Researcher: A histidine sits amid the helical surface this nanobody faces on YjcQ, a protein from Lysinibacillus.

The target sequence: MNKETIEKRKDLRMHLLIHLYEHYFKNKDKARYLRMKTEDIIADSETELAYKYLVDKGFVKNQSTSSITTLIITVDGIDFLESHILN

The starting nanobody: QVQLQESGGGLVQAGGSLRLSCTTSGLTSSIYNLSWFRQAPGEEREFVGAILWLVPITDYADSVKGRFTISRDNAKNTFYLQMNSLKTEDTAVYYCAARSIKSLLVGGEYDYWGQGTQVTVSS

Backbone model:
């Protein structure tokens, strides 16, 4: 395992968390949950592992059917991102 | 360094289709997303759509949903705007842009911009 792979995985986790943060705070959209096709998540194993990491860390909650996955950032995920912005 | 260059603009009749290309260089995993913007004469620059850099999650302005599609070809370092069912109000200079994670986190603007390509839709 090399540094570049580790950094790519860290960057991917941050990407996905930021995306959910932005979705959560969109004023035009009353739904805080992001709805995705489950197939779009599982098509790429790195993306699937990144979401699983965020869920296991407590930064994201998910619910999945065979066709639809919903995702929402948690308060802990929000606090984590805002700590990085302020510090 | 990150550079962006648009191509594929031109004149097209209403109802027609056009595909814009943005050739990229120097993009790293520190880039958050790529976007298309457009600006008509006398108007403010308008968001058209975006794609996340590390995953192909897209978002579109309501005015273009269902008509425009963003995609990319990593082997060619190029991302595209496929424009279908074009209307005269789609006439504008189209820009591609990229935003870093750092700029996003501090509420900043897009870091890198192309030069723009003219799209003219005639009736």
């Amino acid at each position: 395992m090399n540094k570049e792979t580790i950094e790519k995985r860290k960057d991917l986790r941050m990407h996905l968390l930021i995306h959910l943060y932005e979705h959560y705070f969109k004023n035009k959209d009353k739904a805080r949950y992001l709805r995705m096709k489950t197939e779009d998540i599982i098509a790429d194993s790195e993306t699937e592992l990144a979401y699983k990491y965020l869920v296991d860390k407590g930064f994201v909650k998910n619910q999945s059917t065979s066709s639809i996955t919903t995702l929402i950032i948690t308060v802990d995920g929000i606090d984590f991102l805002e700590s990085h912005i302020l510090n | 360094q990150v550079q962006l260059q648009e191509s594929g603009g031109g004149l097209v009749q209403a109802g027609g289709s056009l595909r814009l290309s943005c050739t990229t260089s120097g993009l790293t995993s520190s880039i958050y997303n790529l976007s298309w913007f457009r600006q008509a004469p006398g108007e403010e620059r308008e968001f058209v759509g975006a794609i996340l850099w590390l995953v192909p999650i897209t978002d579109y302005a309501d005015s273009v949903k269902g008509r425009f599609t963003i995609s990319r070809d990593n082997a060619k370092n190029t991302f595209y705007l496929q424009m279908n069912s074009l209307k005269t109000e789609d006439t504008a200079v189209y820009y591609c842009a990229a935003r870093s994670i750092k700029s996003l986190l501090v509420g900043g603007e897009y870091d890198y911009w192309g030069q723009g390509t003219q799209v003219t839709v005639s009736s």

How should I read the results?

Modeller: Every structure and binding outcome here is computed, with nothing measured. Numbering is sequential along each chain rather than by an antibody scheme, making that histidine the target's H15. Mutations are always in the nanobody, and each trial is compared with the current lead, the best design so far.

Researcher: What do S29I in CDR1 and I57E in CDR2 do together?

Modeller: They are expected to reduce affinity, and the variant has no reliable pose. Isoleucine cannot keep S29's hydrogen bond to the target's D11, while glutamate puts a charge where I57 lies against the target's H19 and M36. Either could be responsible.

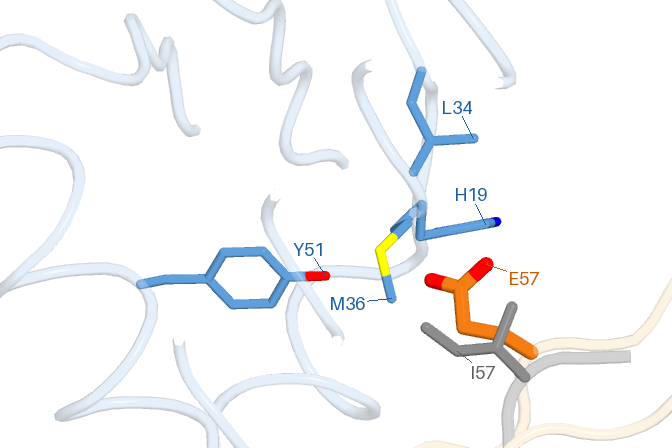
I57E laid onto the earlier pose near target H19, L34, M36 and Y51, with the old side chain gray, the new one orange and target residues blue. Only one of the repeated predictions is pictured each time, with dashes for its possible hydrogen bonds; the text counts only contacts that most of the models share.

Researcher: And I31T, Y32G and D59S?

Modeller: This variant is less likely to bind, by the model, and cannot be placed confidently. I31's backbone bonds to the target's H15, which threonine could preserve. Glycine, however, removes a tyrosine touching the target's H15, I18 and E22, and serine gives up D59's salt bridge to the target's K26.

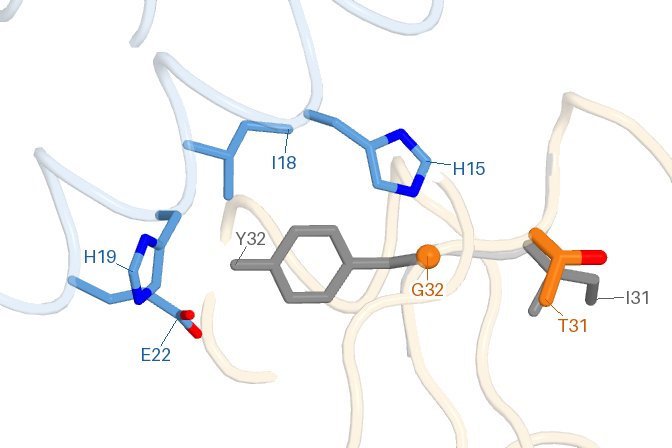
Y32G and I31T laid onto the earlier pose, with target H15, I18, H19 and E22.

Researcher: What about I31M, L52V and L54F?

Modeller: Binding is predicted to be weaker, with no trustworthy pose. In CDR2, L52 rests on the target's H19, and L54 on its D11, L12 and H15. Shortening one and enlarging the other may spoil the fit, though I31M could also contribute.

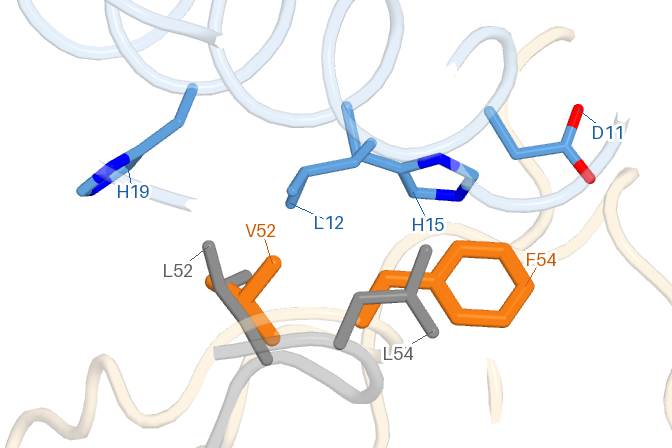
L54F and L52V with target D11, L12, H15 and H19.

Researcher: What does D59I do alone?

Modeller: It is expected to reduce affinity, again leaving the pose uncertain. Isoleucine cannot pair with the target's positively charged K26, so this CDR2 position probably benefits from an acid.

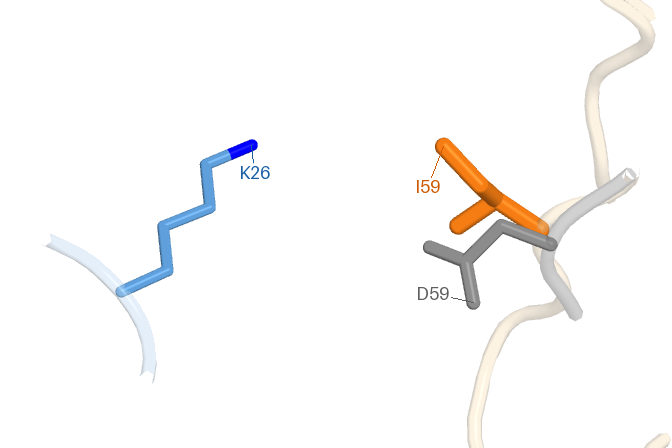
D59I with target K26.

Researcher: How do W53T in CDR2 and L104Y in CDR3 fare?

Modeller: Predicted affinity is essentially unchanged, so the starting design stays the current lead. Threonine hydrogen-bonds to the target's H15, which tryptophan only grazes. Tyrosine keeps leucine's contacts with the target's I18 and E22 and adds a hydrogen bond to E22. Such bonds may merely replace ones made to water.

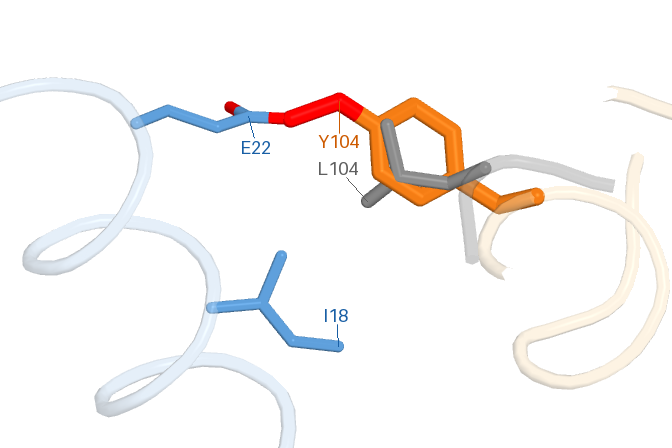
L104Y with target I18 and E22.

Researcher: What about L52A, L54D and L105I?

Modeller: The model makes binding less likely and settles on no pose. Alanine shortens the side chain reaching the target's H19, aspartate brings negative charge toward its D11, and isoleucine reshapes the CDR3 contact with its I18 and I85. Their effects cannot be separated.

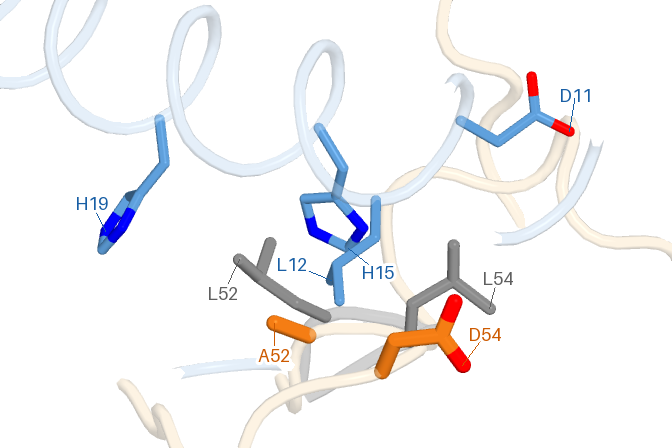
L54D and L52A with target D11, L12, H15 and H19.

Researcher: And I57M?

Modeller: It is about as likely to bind as the current lead, by the model, and is not kept. Methionine still touches the target's H19 but loses M36, while contacts elsewhere shift. The position seems to tolerate another hydrophobic side chain.

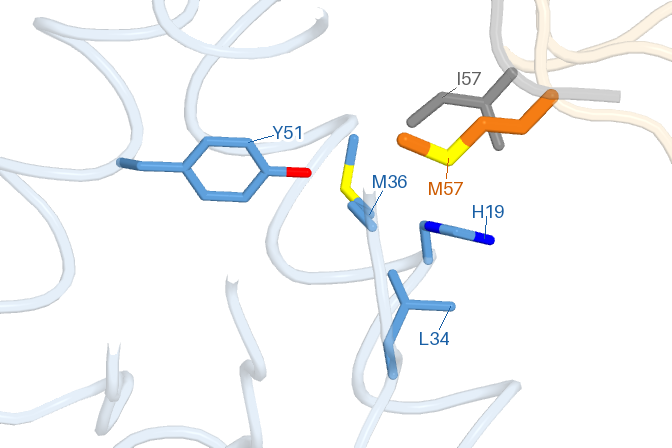
I57M with target H19, L34, M36 and Y51.

Researcher: What happens with I101D in CDR3?

Modeller: It is predicted to bind far more tightly and becomes the current lead. Aspartate keeps isoleucine's contact with the target's H15 and adds a hydrogen bond to it, despite sitting near the like charge of the target's D11. That bond may help, as may shedding isoleucine's branched bulk. Neighbouring contacts also shift, so the cause is uncertain.

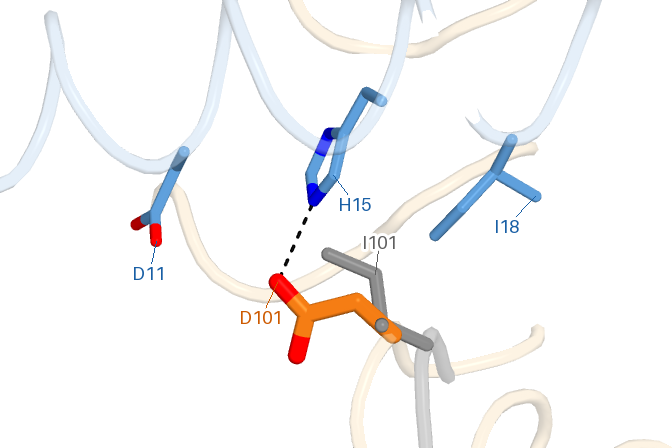
I101D with target D11, H15 and I18.

Researcher: What do S29W and L105W do?

Modeller: They are expected to reduce affinity sharply, and no dependable pose emerges. In the current lead, S29 sits against the target's K8 and D11, and L105 against its I18 and I85. Tryptophan may be too large at either place.

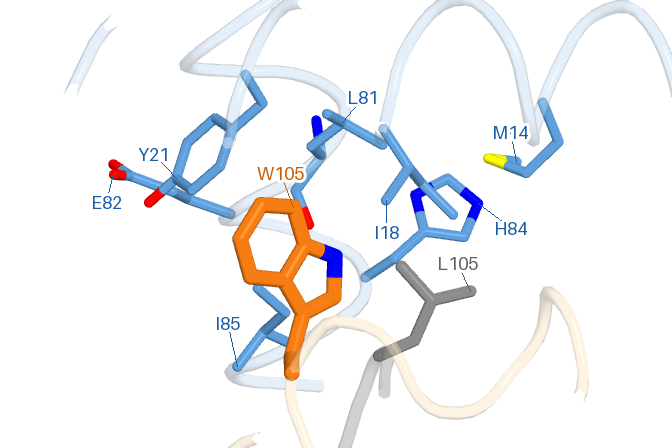
L105W laid onto the earlier pose, with target M14, I18, Y21, L81, E82, H84 and I85.

Researcher: And S30H in CDR1 with L104A?

Modeller: This variant is more likely to bind, by the model, so both carry forward. Histidine, like serine, only brushes the target's D11 and H15. Alanine gives up most of leucine's contact with the target's I18, while the nanobody's Y32 settles against the target's E22. Alanine may make room, but neither mutation is tested alone.

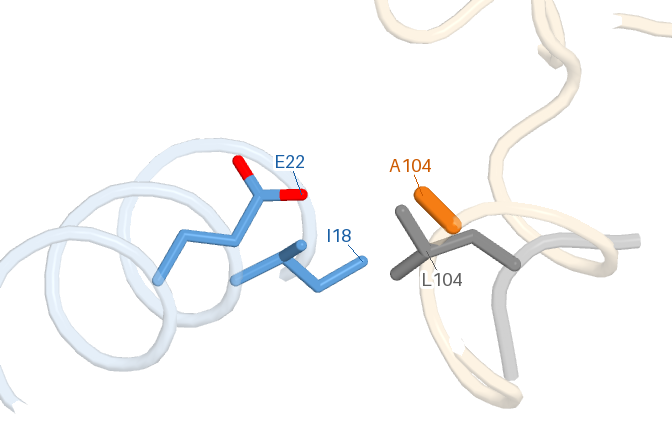
L104A with target I18 and E22.

Researcher: How about L34I, V55A and D101P?

Modeller: Together they are expected to enhance affinity, giving a new current lead. Position 34 in CDR1 makes no lasting contact either way, and alanine loosens the contact with the target's L12. Proline stays against the target's H15, losing the hydrogen bond but also the charge near D11, and may stiffen CDR3. Elsewhere, the nanobody's P56, D59 and K102 gain contact with the target's D44, H19 and I85, respectively, while S29 lets go of D11. No single mutation can be credited.

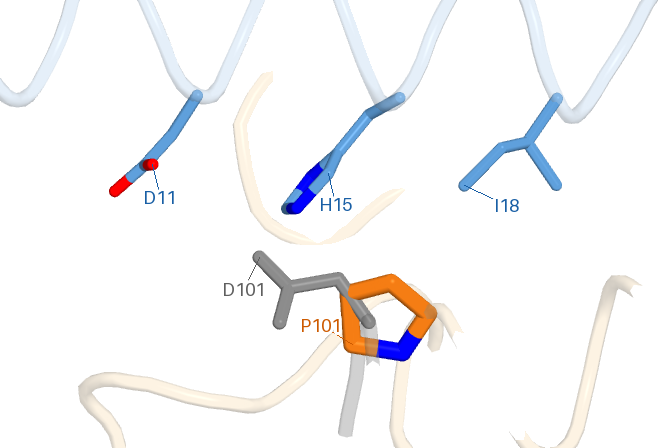
D101P with target D11, H15 and I18.

Researcher: What does Y32G do on its own?

Modeller: Predicted binding is much weaker. Tyrosine lies across the target's H15, I18, H19 and E22, hydrogen-bonding to E22 and the backbone of H19. Glycine merely skims H15, which suggests that the tyrosine anchors the interface.

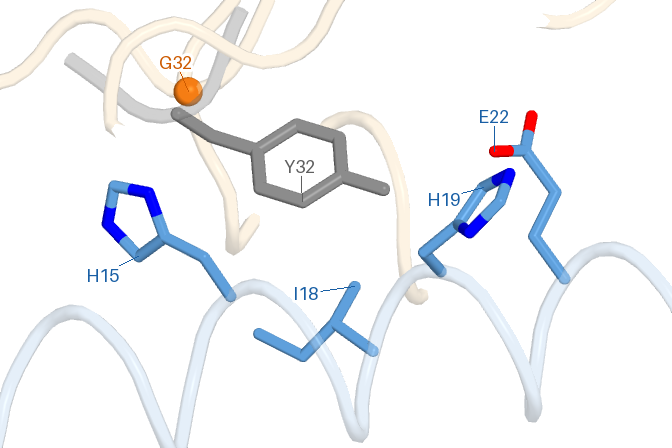
Y32G with target H15, I18, H19 and E22.

Researcher: And S29G with L52F?

Modeller: The pair is less likely to bind, by the model. Glycine loses an already faint contact with the target's D11. Phenylalanine spreads from the target's H19 onto H15 and L16, but the nanobody's D59 loses H19 and its Y32 lies less closely against E22. The larger ring may displace useful neighbours.

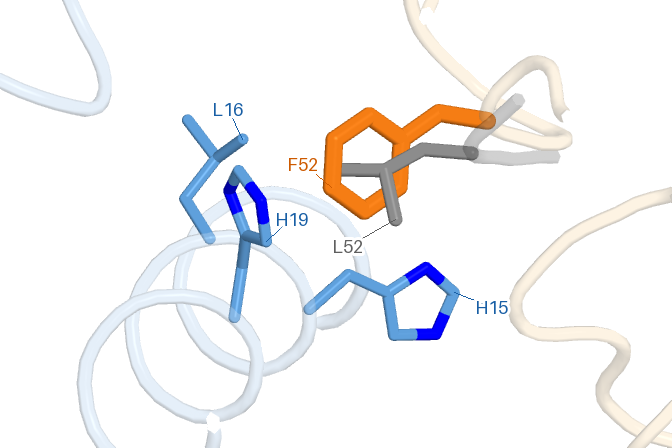
L52F with target H15, L16 and H19.

Researcher: What about L54Q, with R99K and V106P in CDR3?

Modeller: A large drop in affinity is expected. Leucine fits against the target's K8, D11, L12 and H15, whereas polar glutamine makes only glancing contacts. Lysine preserves arginine's salt bridge to the target's E22. Proline meets the target's Y21, but CDR3 loses contacts with L81 and I85. Lost packing in either loop could explain the drop.

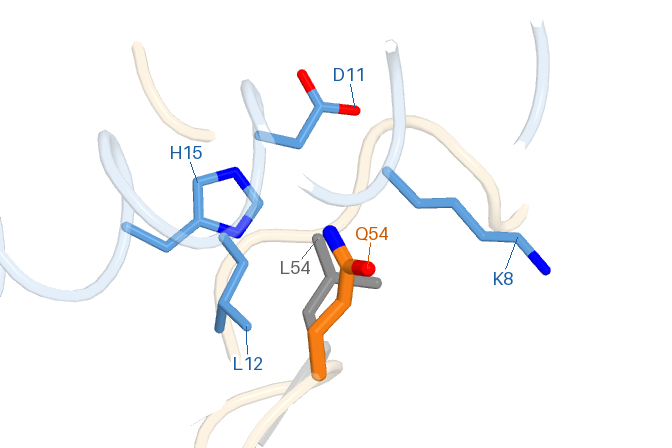
L54Q with target K8, D11, L12 and H15.

Researcher: How do L54F and P101V fare?

Modeller: They are predicted to bind much more weakly. Phenylalanine keeps the target's D11 and H15 but loses K8 and L12. Valine touches H15 as proline does, yet CDR3 loses contacts with the target's Y21 and I85. A poorly fitting ring and a less constrained loop are both plausible causes.

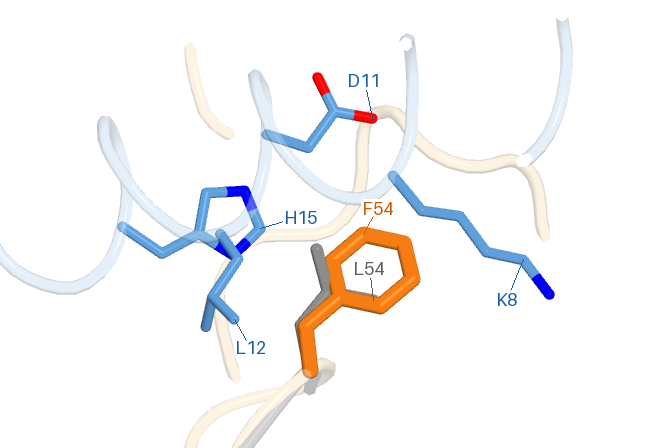
L54F with target K8, D11, L12 and H15.

Researcher: And Y32N?

Modeller: Binding becomes far less likely, by the model, with no credible pose. Asparagine can form hydrogen bonds, but presumably lacks the reach and flat surface to span the target's H15, I18, H19 and E22.

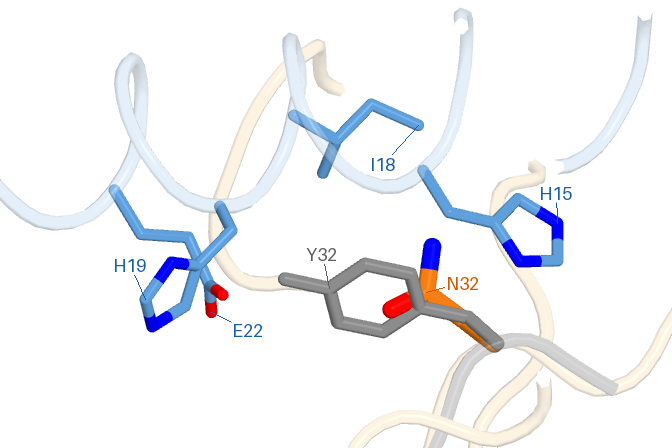
Y32N laid onto the earlier pose, with target H15, I18, H19 and E22.

Researcher: What do L52R, A55H and A104T do?

Modeller: They are expected to reduce affinity greatly, and the pose is unresolved. Arginine puts a long, charged side chain by the target's H19, and histidine adds bulk near its L12, L16 and T47. Threonine enlarges a residue whose backbone bonds to the target's K26. Crowding is possible, but the culprit is unclear.

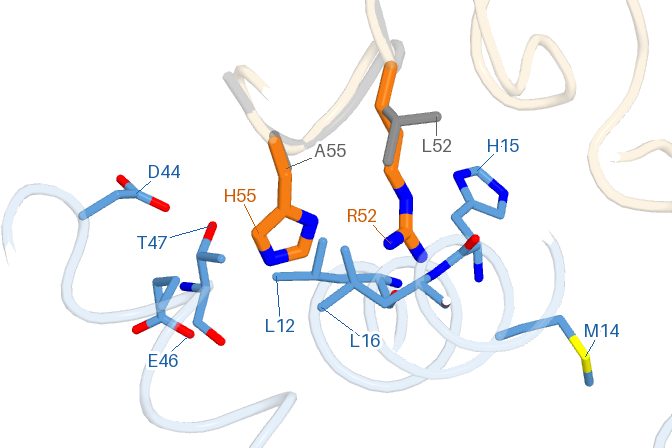
A55H and L52R laid onto the earlier pose, with target L12, M14, H15, L16, D44, E46 and T47.

Researcher: Which design is best overall?

Modeller: The one carrying S30H, L34I, V55A, I101P and L104A. It has a confidently modelled interface and is predicted to bind far more tightly than the start.

Its sequence: QVQLQESGGGLVQAGGSLRLSCTTSGLTSHIYNISWFRQAPGEEREFVGAILWLAPITDYADSVKGRFTISRDNAKNTFYLQMNSLKTEDTAVYYCAARSPKSALVGGEYDYWGQGTQVTVSS

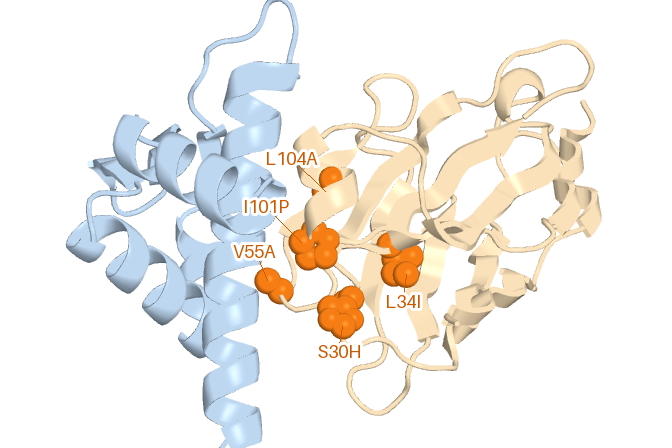
The final complex, with the target pale blue, the nanobody pale orange and side chains that differ from the start as orange spheres.

Researcher: So what does this target want from a binder?

Modeller: The predictions favor tyrosine at 32, lying along the target helix from H15 to E22, and an acid at 59, near the target's H19 and K26. At 101, against the target's H15, they favor aspartate over isoleucine, and proline serves in the best design.

On evidence from combined mutations, they also favor leucines at 52, 54 and 105, covering the target's H19, its K8 to H15 stretch and its patch around I85, respectively. Position 57 accepts isoleucine or methionine, alanine suffices at 55 and 104, and R99 supplies a positive partner for the target's E22.

They argue against shrinking Y32 or making 59 hydrophobic and, more tentatively, against replacing those leucines with bulky rings or polar side chains.